The target is a NERD domain-containing protein from Alphaproteobacteria, possibly just one domain of it.

Target sequence: MSKIVLGGEFDGALRERTRRVLHEAGAKLASSEWGIGGSQELTVEEWILDGATLILEAKTYMGLSLSGPDDLVVRITDALGSSQAT

Starting minibinder, 92 residues: NEDEAKLRTIAELIAIFDSLMDRIKEVLKKIKPEDVEKARERITELHKRFREAEDRLLNGEDLSEVIEAFENILEDARALLSELEAIAEEDN

Backbone model:
């Protein structure tokens, strides 16, 4: 299990690019939760890839992060790097 | 002194924002999911602007300008809350 911060919690373009990479890798969105509390906002998405769960999370003060099995996190972050470069 | 008064004003504006967001959270519970989704982008934008104003404060920007930024955010937050309360009453 690993967690990597991809960028800022309000970087909508990065979030949408990450969602696209997840979809292209064959992941399916299983759930999406959104909430607020005082000055903080949280979005949590569960994505299923190869029978495992990846969590894409945007949290005020903590950034946009991807977490899950090490090999899947590496696979998605590598694809994000290739997508940015193209 | 004057900076102390401005810092107290900022603390008050921050507390009001926290309260307005908590009220919005409660009103959203009374609103249809499709209407909650329509408001979500506006709420996210308010949180983004709020975080940016906090950064300006921490970076030592002019306190009067920081106050103005928070006041503008609160004006928009109050307007959003009022709109959502009206929607919640229609959905009753």
């Amino acid at each position: 299990m690993s967690k990597i911060v991809l960028g800022g919690e309000f970087d909508g373009a990065l979030r949408e690019r990450t969602r696209r990479v997840l979809h292209e890798a064959g992941a399916k969105l299983a759930s999406s939760e959104w909430g607020i509390g005082g000055s903080q906002e949280l979005t949590v998405e569960e994505w299923i890839l190869d029978g495992a769960t990846l969590i894409l999370e945007a949290k005020t003060y903590m950034g946009l992060s991807l977490s899950g099995p090490d090999d899947l996190v590496v696979r998605i972050t590598d694809a994000l790097g290739s997508s940015q470069a193209t | 002194n004057e900076d102390e008064a401005k810092l107290r004003t900022i603390a008050e504006l921050i507390a009001i924002f926290d309260s307005l967001m908590d009220r919005i959270k409660e009103v959203l519970k009374k609103i249809k999911p499709e209407d909650v989704e329509k408001a979500r982008e506006r709420i996210t934008e308010l949180h983004k602007r709020f975080r940016e104003a906090e950064d300006r404060l921490l970076n030592g920007e002019d306190l009067s300008e920081v106050i103005e930024a928070f006041e503008n955010i609160l004006e928009d937050a109050r307007a959003l809350l009022s709109e959502l309360e009206a929607i919640a009453e229609e959905d009753n």

The target's site combines strand residues W34, I36, G37, Q40, E41 and T43 with loop residues E9, F10, G38, S39, T60 and Y61. The binder faces it with helices 1 and 2.

All structures and binding outcomes here are computed, not measured. Each candidate is made from the template, the best design so far, and compared with it. Residues below belong to the binder unless labelled as the target's.

## Candidate 1: D22E, K25R

On helix 1, D22 hydrogen-bonds to the backbone of target G38, and K25 rests against target I36. The predicted verdict is roughly neutral, so the template stays. E22 keeps the bond, while R25 keeps the packing and adds a bond to the target's I36 backbone, without evident benefit.

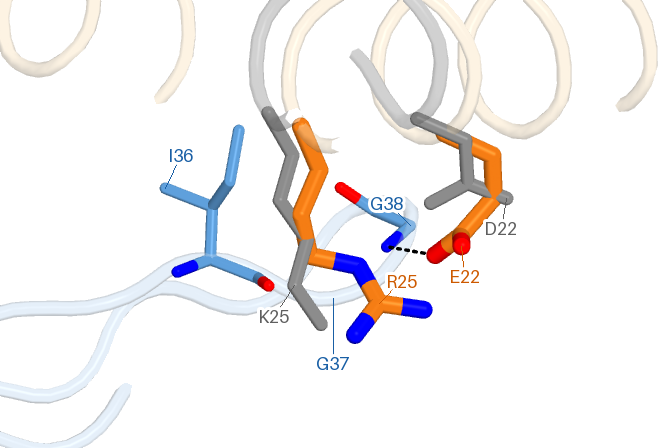
D22E and K25R beside target I36, G37 and G38, with old side chains gray, new ones orange and target residues blue. In every panel, a dashed line is a polar contact in that particular model; only those that persist from model to model count as bonds in the text.

## Candidate 2: D18F

D18, on helix 1, touches target G38 and bonds to the backbone of target S39. The modelled complex bearing D18F is likely looser. F18 touches both residues, but its backbone bond is gone, as are those from D22 and H47. The ring may crowd this turn.

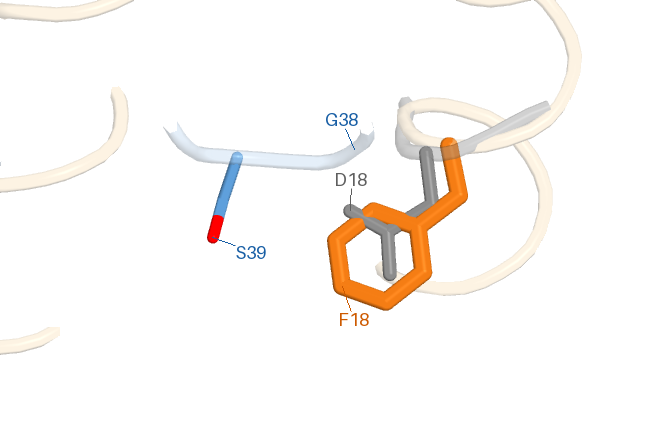
D18F beside target G38 and S39.

## Candidate 3: D18N, R40Y, R51E

Two helix 2 arginines change along with D18: R40 lies against target W34, and R51 against target F10 and Y61. Next to the template, this variant is predicted to bind far worse. No reliable pose emerges, and the three effects cannot be separated.

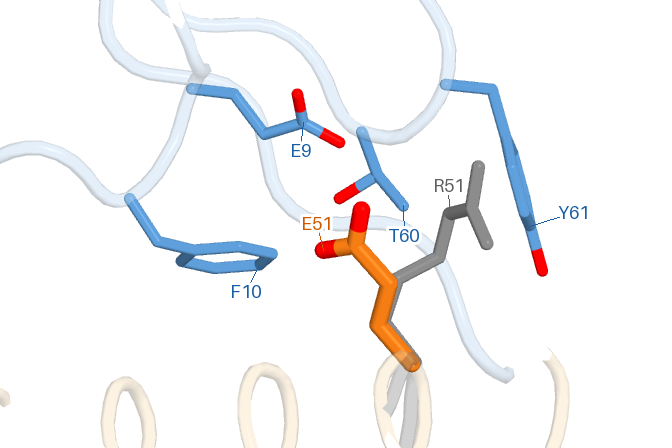
R51E overlaid on the template's pose, near target E9, F10, T60 and Y61.

## Candidate 4: F17L, K48M, E54N

F17 on helix 1 touches target S39. On helix 2, K48 touches target F10 and E54 hydrogen-bonds to target Y61. Together, these mutations disfavor predicted binding. M48 keeps its contact, but L17 loses steady contact, N54 packs without bonding, and nearby hydrogen bonds rearrange. Shorter side chains at 17 and 54 may reach less well.

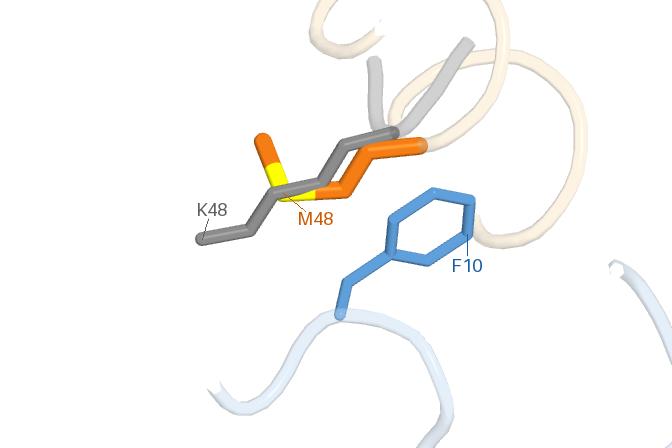
K48M beside target F10.

## Candidate 5: R40V, K48E

R40 and K48 lie against the target's W34 and F10 rings. Replacing both greatly weakens computed binding. The binder cannot be placed confidently, perhaps because long, positive side chains suit these aromatic faces better than valine and glutamate do.

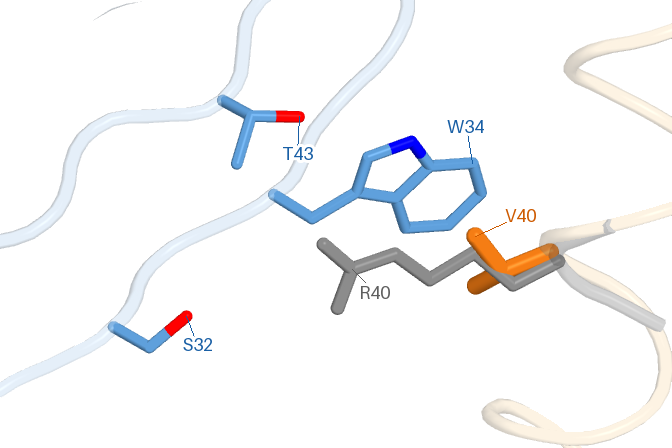
R40V overlaid on the template's pose, near target S32, W34 and T43.

## Candidate 6: F17T, R40Y

F17 meets target S39, and R40 meets target W34. Think of this pair as a large downgrade to predicted binding. Without a dependable pose, contacts cannot explain the loss, though position 40 is again involved.

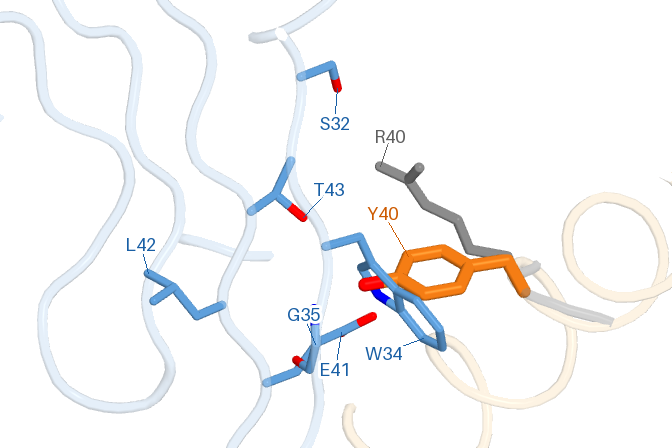
R40Y overlaid on the template's pose, near target W34, E41 and T43.

## Candidate 7: R40N

Here only the arginine against target W34 changes. The computed verdict is strongly destabilizing for binding, with no trustworthy pose. Mutating R40 is thus enough on its own, possibly because asparagine is too short to cover the ring.

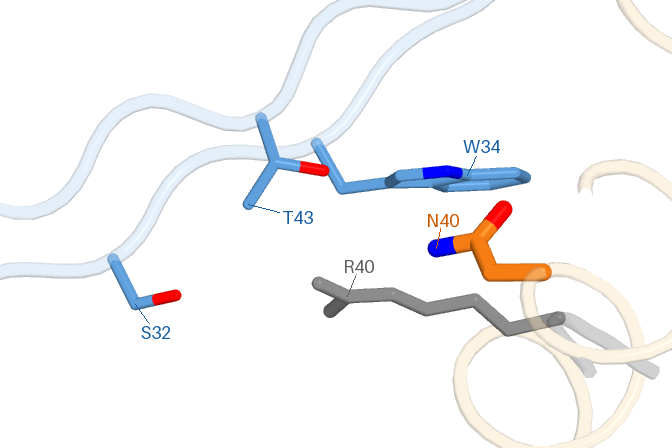
R40N overlaid on the template's pose, near target S32, W34 and T43.

## Candidate 8: R40M

Methionine, long but uncharged, replaces the same arginine beside target W34. The complex is predicted to be far looser, and its geometry is uncertain. A long, flexible chain seems insufficient, suggesting that arginine's charge or flat guanidinium group matters.

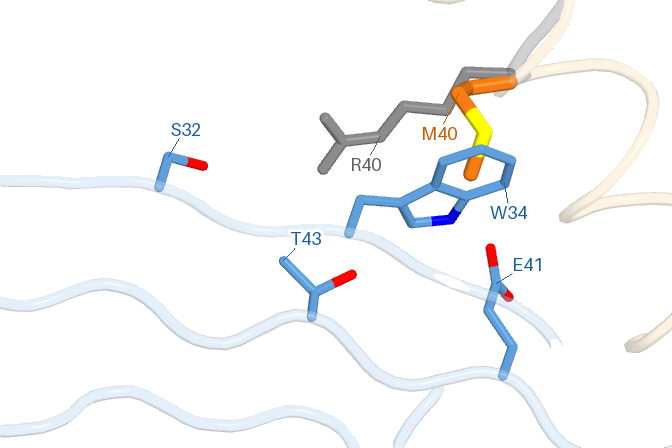
R40M overlaid on the template's pose, near target W34, E41 and T43.

## Candidate 9: F17H, I24K

On helix 1, F17 contacts target S39 and I24 grazes target I36. This variant is expected to bind far worse than the template. It docks differently, with H17 disengaged and K24 forming a salt bridge to target E41. That bridge apparently cannot make up for the original arrangement.

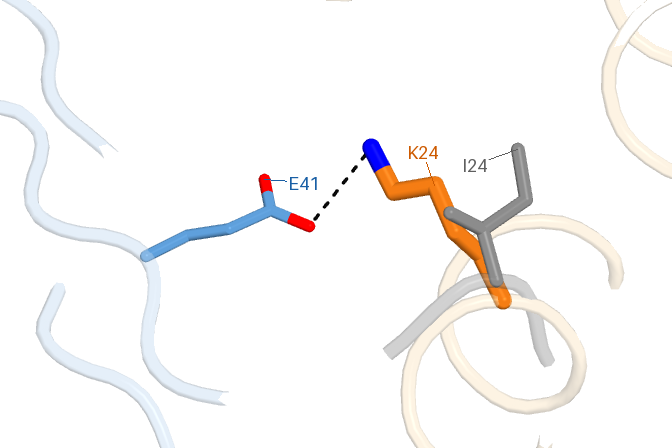
I24K near target E41, with the template overlaid on the candidate's pose.

## Candidate 10: T44Q, K48L

On helix 2, T44 touches target F10 and E41, hydrogen-bonding to the latter, while K48 also meets target F10. These interface mutations disfavor modelled binding. Both new residues keep those contacts, but H47 trades its bond to the target's S39 backbone for bonds to the target's G38 backbone and E41. The contacts offer no clear explanation.

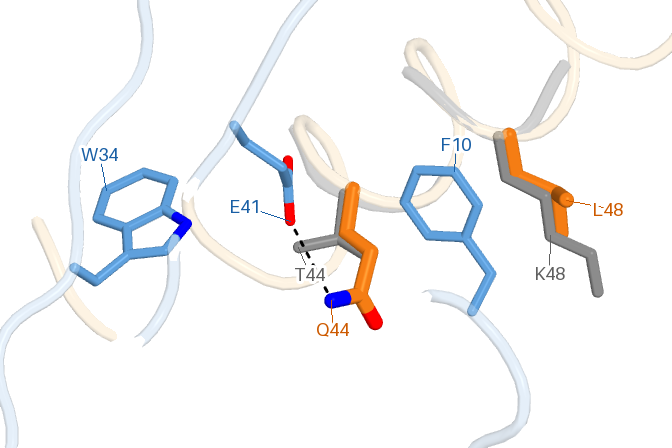
T44Q and K48L beside target F10, W34 and E41.

## Candidate 11: E54Y

E54 hydrogen-bonds to target Y61. E54Y strengthens predicted binding and enters the template. Y54 packs against target Y61 instead, so contact between aromatic rings is plausibly worth more here than a polar bond that competes with water.

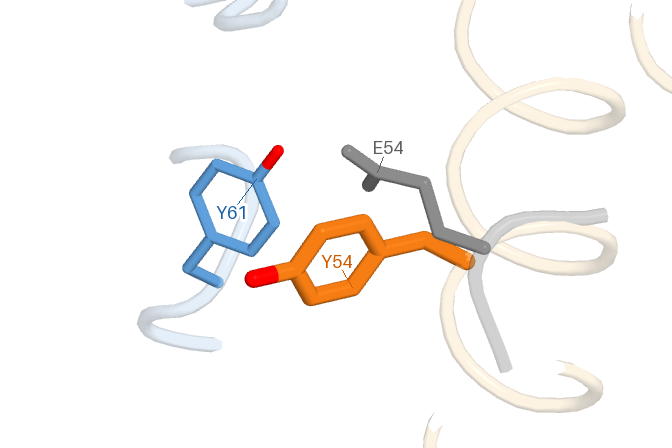
E54Y beside target Y61.

## Candidate 12: R40A, F50L

R40 lies on target W34, close to the like charge of target R15, and F50 on helix 2 touches target S39. Consider the pair a steep downgrade in computed binding, with no credible pose. Any relief of repulsion seems outweighed, consistent with the other R40 replacements, although F50L may contribute.

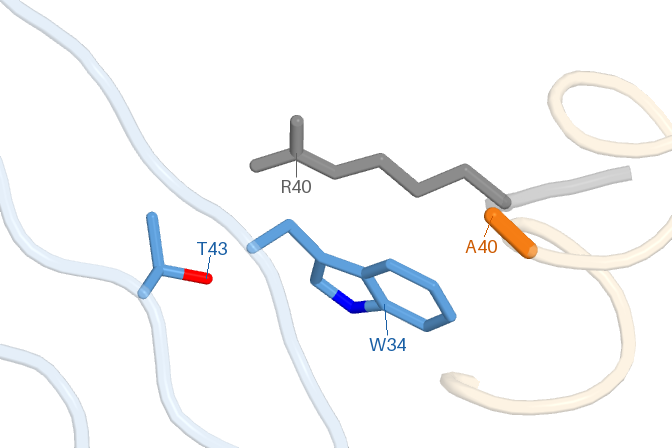
R40A near target W34 and T43.

## Candidate 13: D18A, M21G, E71Q

D18 and M21 on helix 1 touch target G38, with D18 also bonding to the target's S39 backbone. E71 on helix 3 has no lasting target contact. The predicted verdict is stabilizing for binding, and all three mutations join the template.

A18 still touches target G38, G21 only brushes target I36 and G38, and Q71 stays uninvolved. F50 gains contact with target Y61. Smaller side chains may let the binder settle closer, but no mutation can be credited individually.

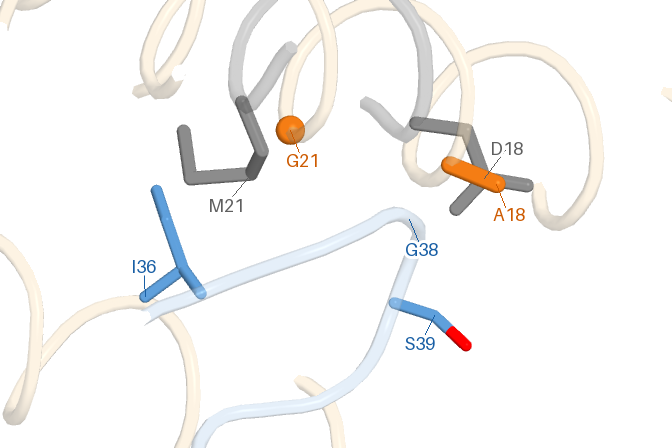
D18A and M21G beside target I36, G38 and S39.

## Candidate 14: I43Y, Y54H

I43 on helix 2 sits against target W34 and I36, and Y54 against target Y61. The modelled complex is likely much looser. Y43 additionally reaches target E41, but H54 scarcely meets target Y61, H47 leaves target I36, and F50 loses both its partners. Despite contacts gained elsewhere, extra bulk at 43, a smaller ring at 54, or both may spoil the fit.

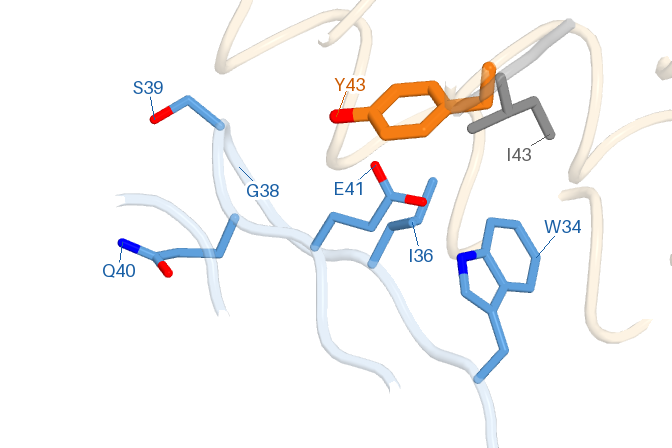
I43Y beside target W34, I36 and E41.

## Candidate 15: I24M, H47Y

I24 now packs against target I36, while H47 on helix 2 contacts target F10, I36, S39, Q40 and E41. This variant is predicted to bind better than the template and replaces it. Both positions keep their partners, Y47 hydrogen-bonds to the target's G38 backbone, and L28 gains contact with target I36. Tyrosine's longer reach and fuller hydrophobic packing may both help.

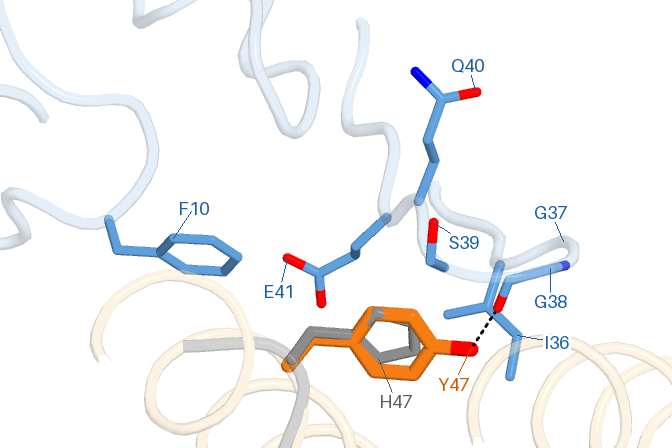
H47Y among target F10 and I36 through E41.

## Candidate 16: D35S, L58A, S82K

D35 and L58 on helix 2 and S82 on helix 3 have no persistent target contact. Changing them disfavors predicted binding. Their replacements have none either, so contacts do not explain the result; an effect on the binder's fold is possible.

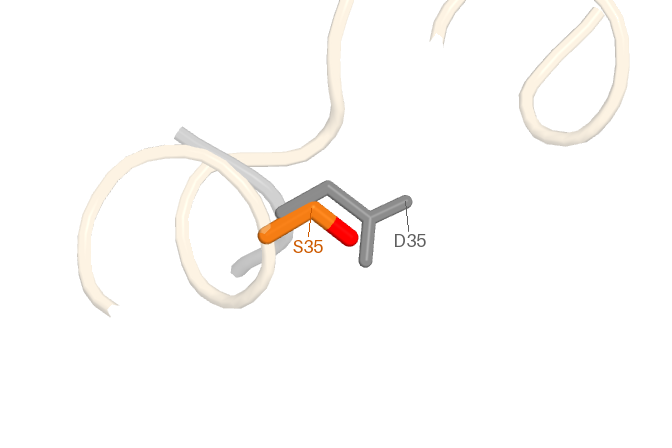
D35S, with no target residue near enough to draw.

## Candidate 17: T44R, Y47S, K48Y

All three original residues touch target F10, with T44 bonding to target E41 and Y47 to the target's G38 backbone. The mutations sharply weaken computed binding, leaving no reliable pose. Losing the broadly packed Y47 ring is a plausible cause, though bulkier neighbors could also interfere.

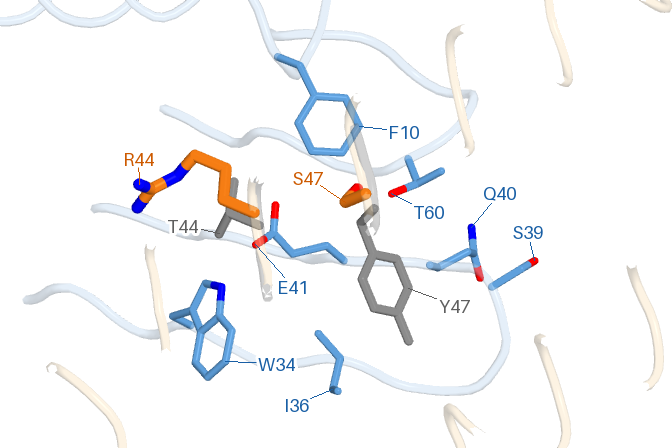
Y47S and T44R overlaid on the template's pose, near target F10, I36 and E41.

## Candidate 18: Y54D

Y54 rests against target Y61. Think of Y54D as a major downgrade to expected binding. D54 makes no steady contact, the pose shifts, and M24 leaves target I36. Aspartate probably lacks both tyrosine's packing surface and the reach of the original glutamate.

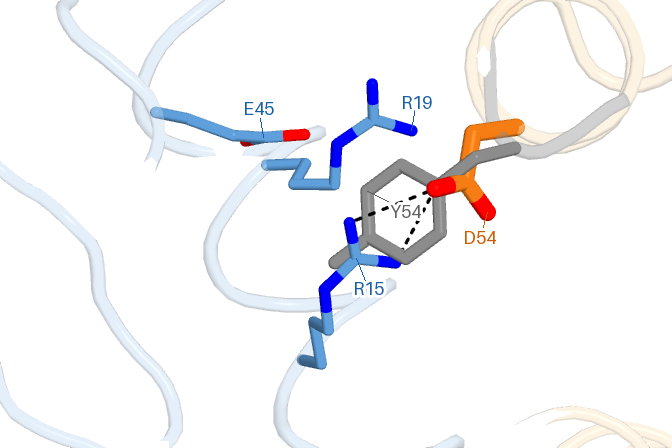
Y54D near target R15, R19 and E45, with the template overlaid on the candidate's pose.

## What the target asks of a binder

The best design is candidate 15, carrying D18A, M21G, I24M, H47Y, E54Y and E71Q. It is predicted to bind far better than the start, with a confidently modelled interface.

Final sequence: NEDEAKLRTIAELIAIFASLGDRMKEVLKKIKPEDVEKARERITELYKRFREAYDRLLNGEDLSEVIEAFQNILEDARALLSELEAIAEEDN

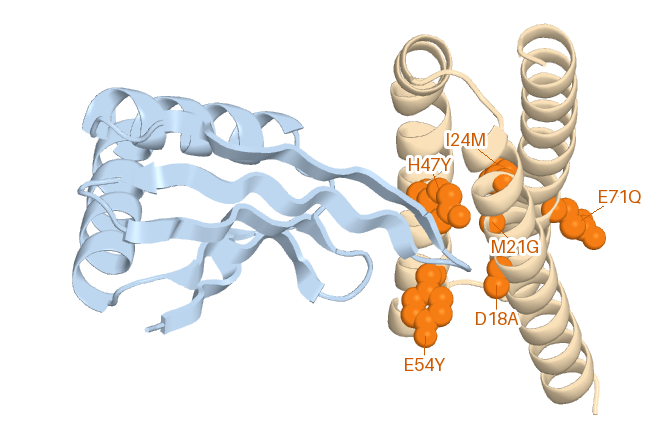
The final complex, with the target pale blue, the binder pale orange and side chains changed from the start as orange spheres.

On helix 2, the predictions most clearly favor arginine at 40 against target W34 and tyrosine at 54 against target Y61, both supported by single mutations. Combined mutations suggest keeping isoleucine at 43, threonine at 44 to bond with target E41, and tyrosine at 47 to span the site's center. K48, F50 and R51 complete the cover of target F10 and Y61, with R51 also forming a salt bridge to target E9.

On helix 1, they favor small residues at 18 and 21 near target G38, tested together, and hydrophobic M24 and L28 around target I36. F17 remains against target S39, while 22 and 25 tolerate conservative changes.

The predictions argue against replacing R40, putting a bulky ring at 18, or placing a short acid at 54. They also caution against assuming that an added polar bond helps, or that positions outside the interface are free to change.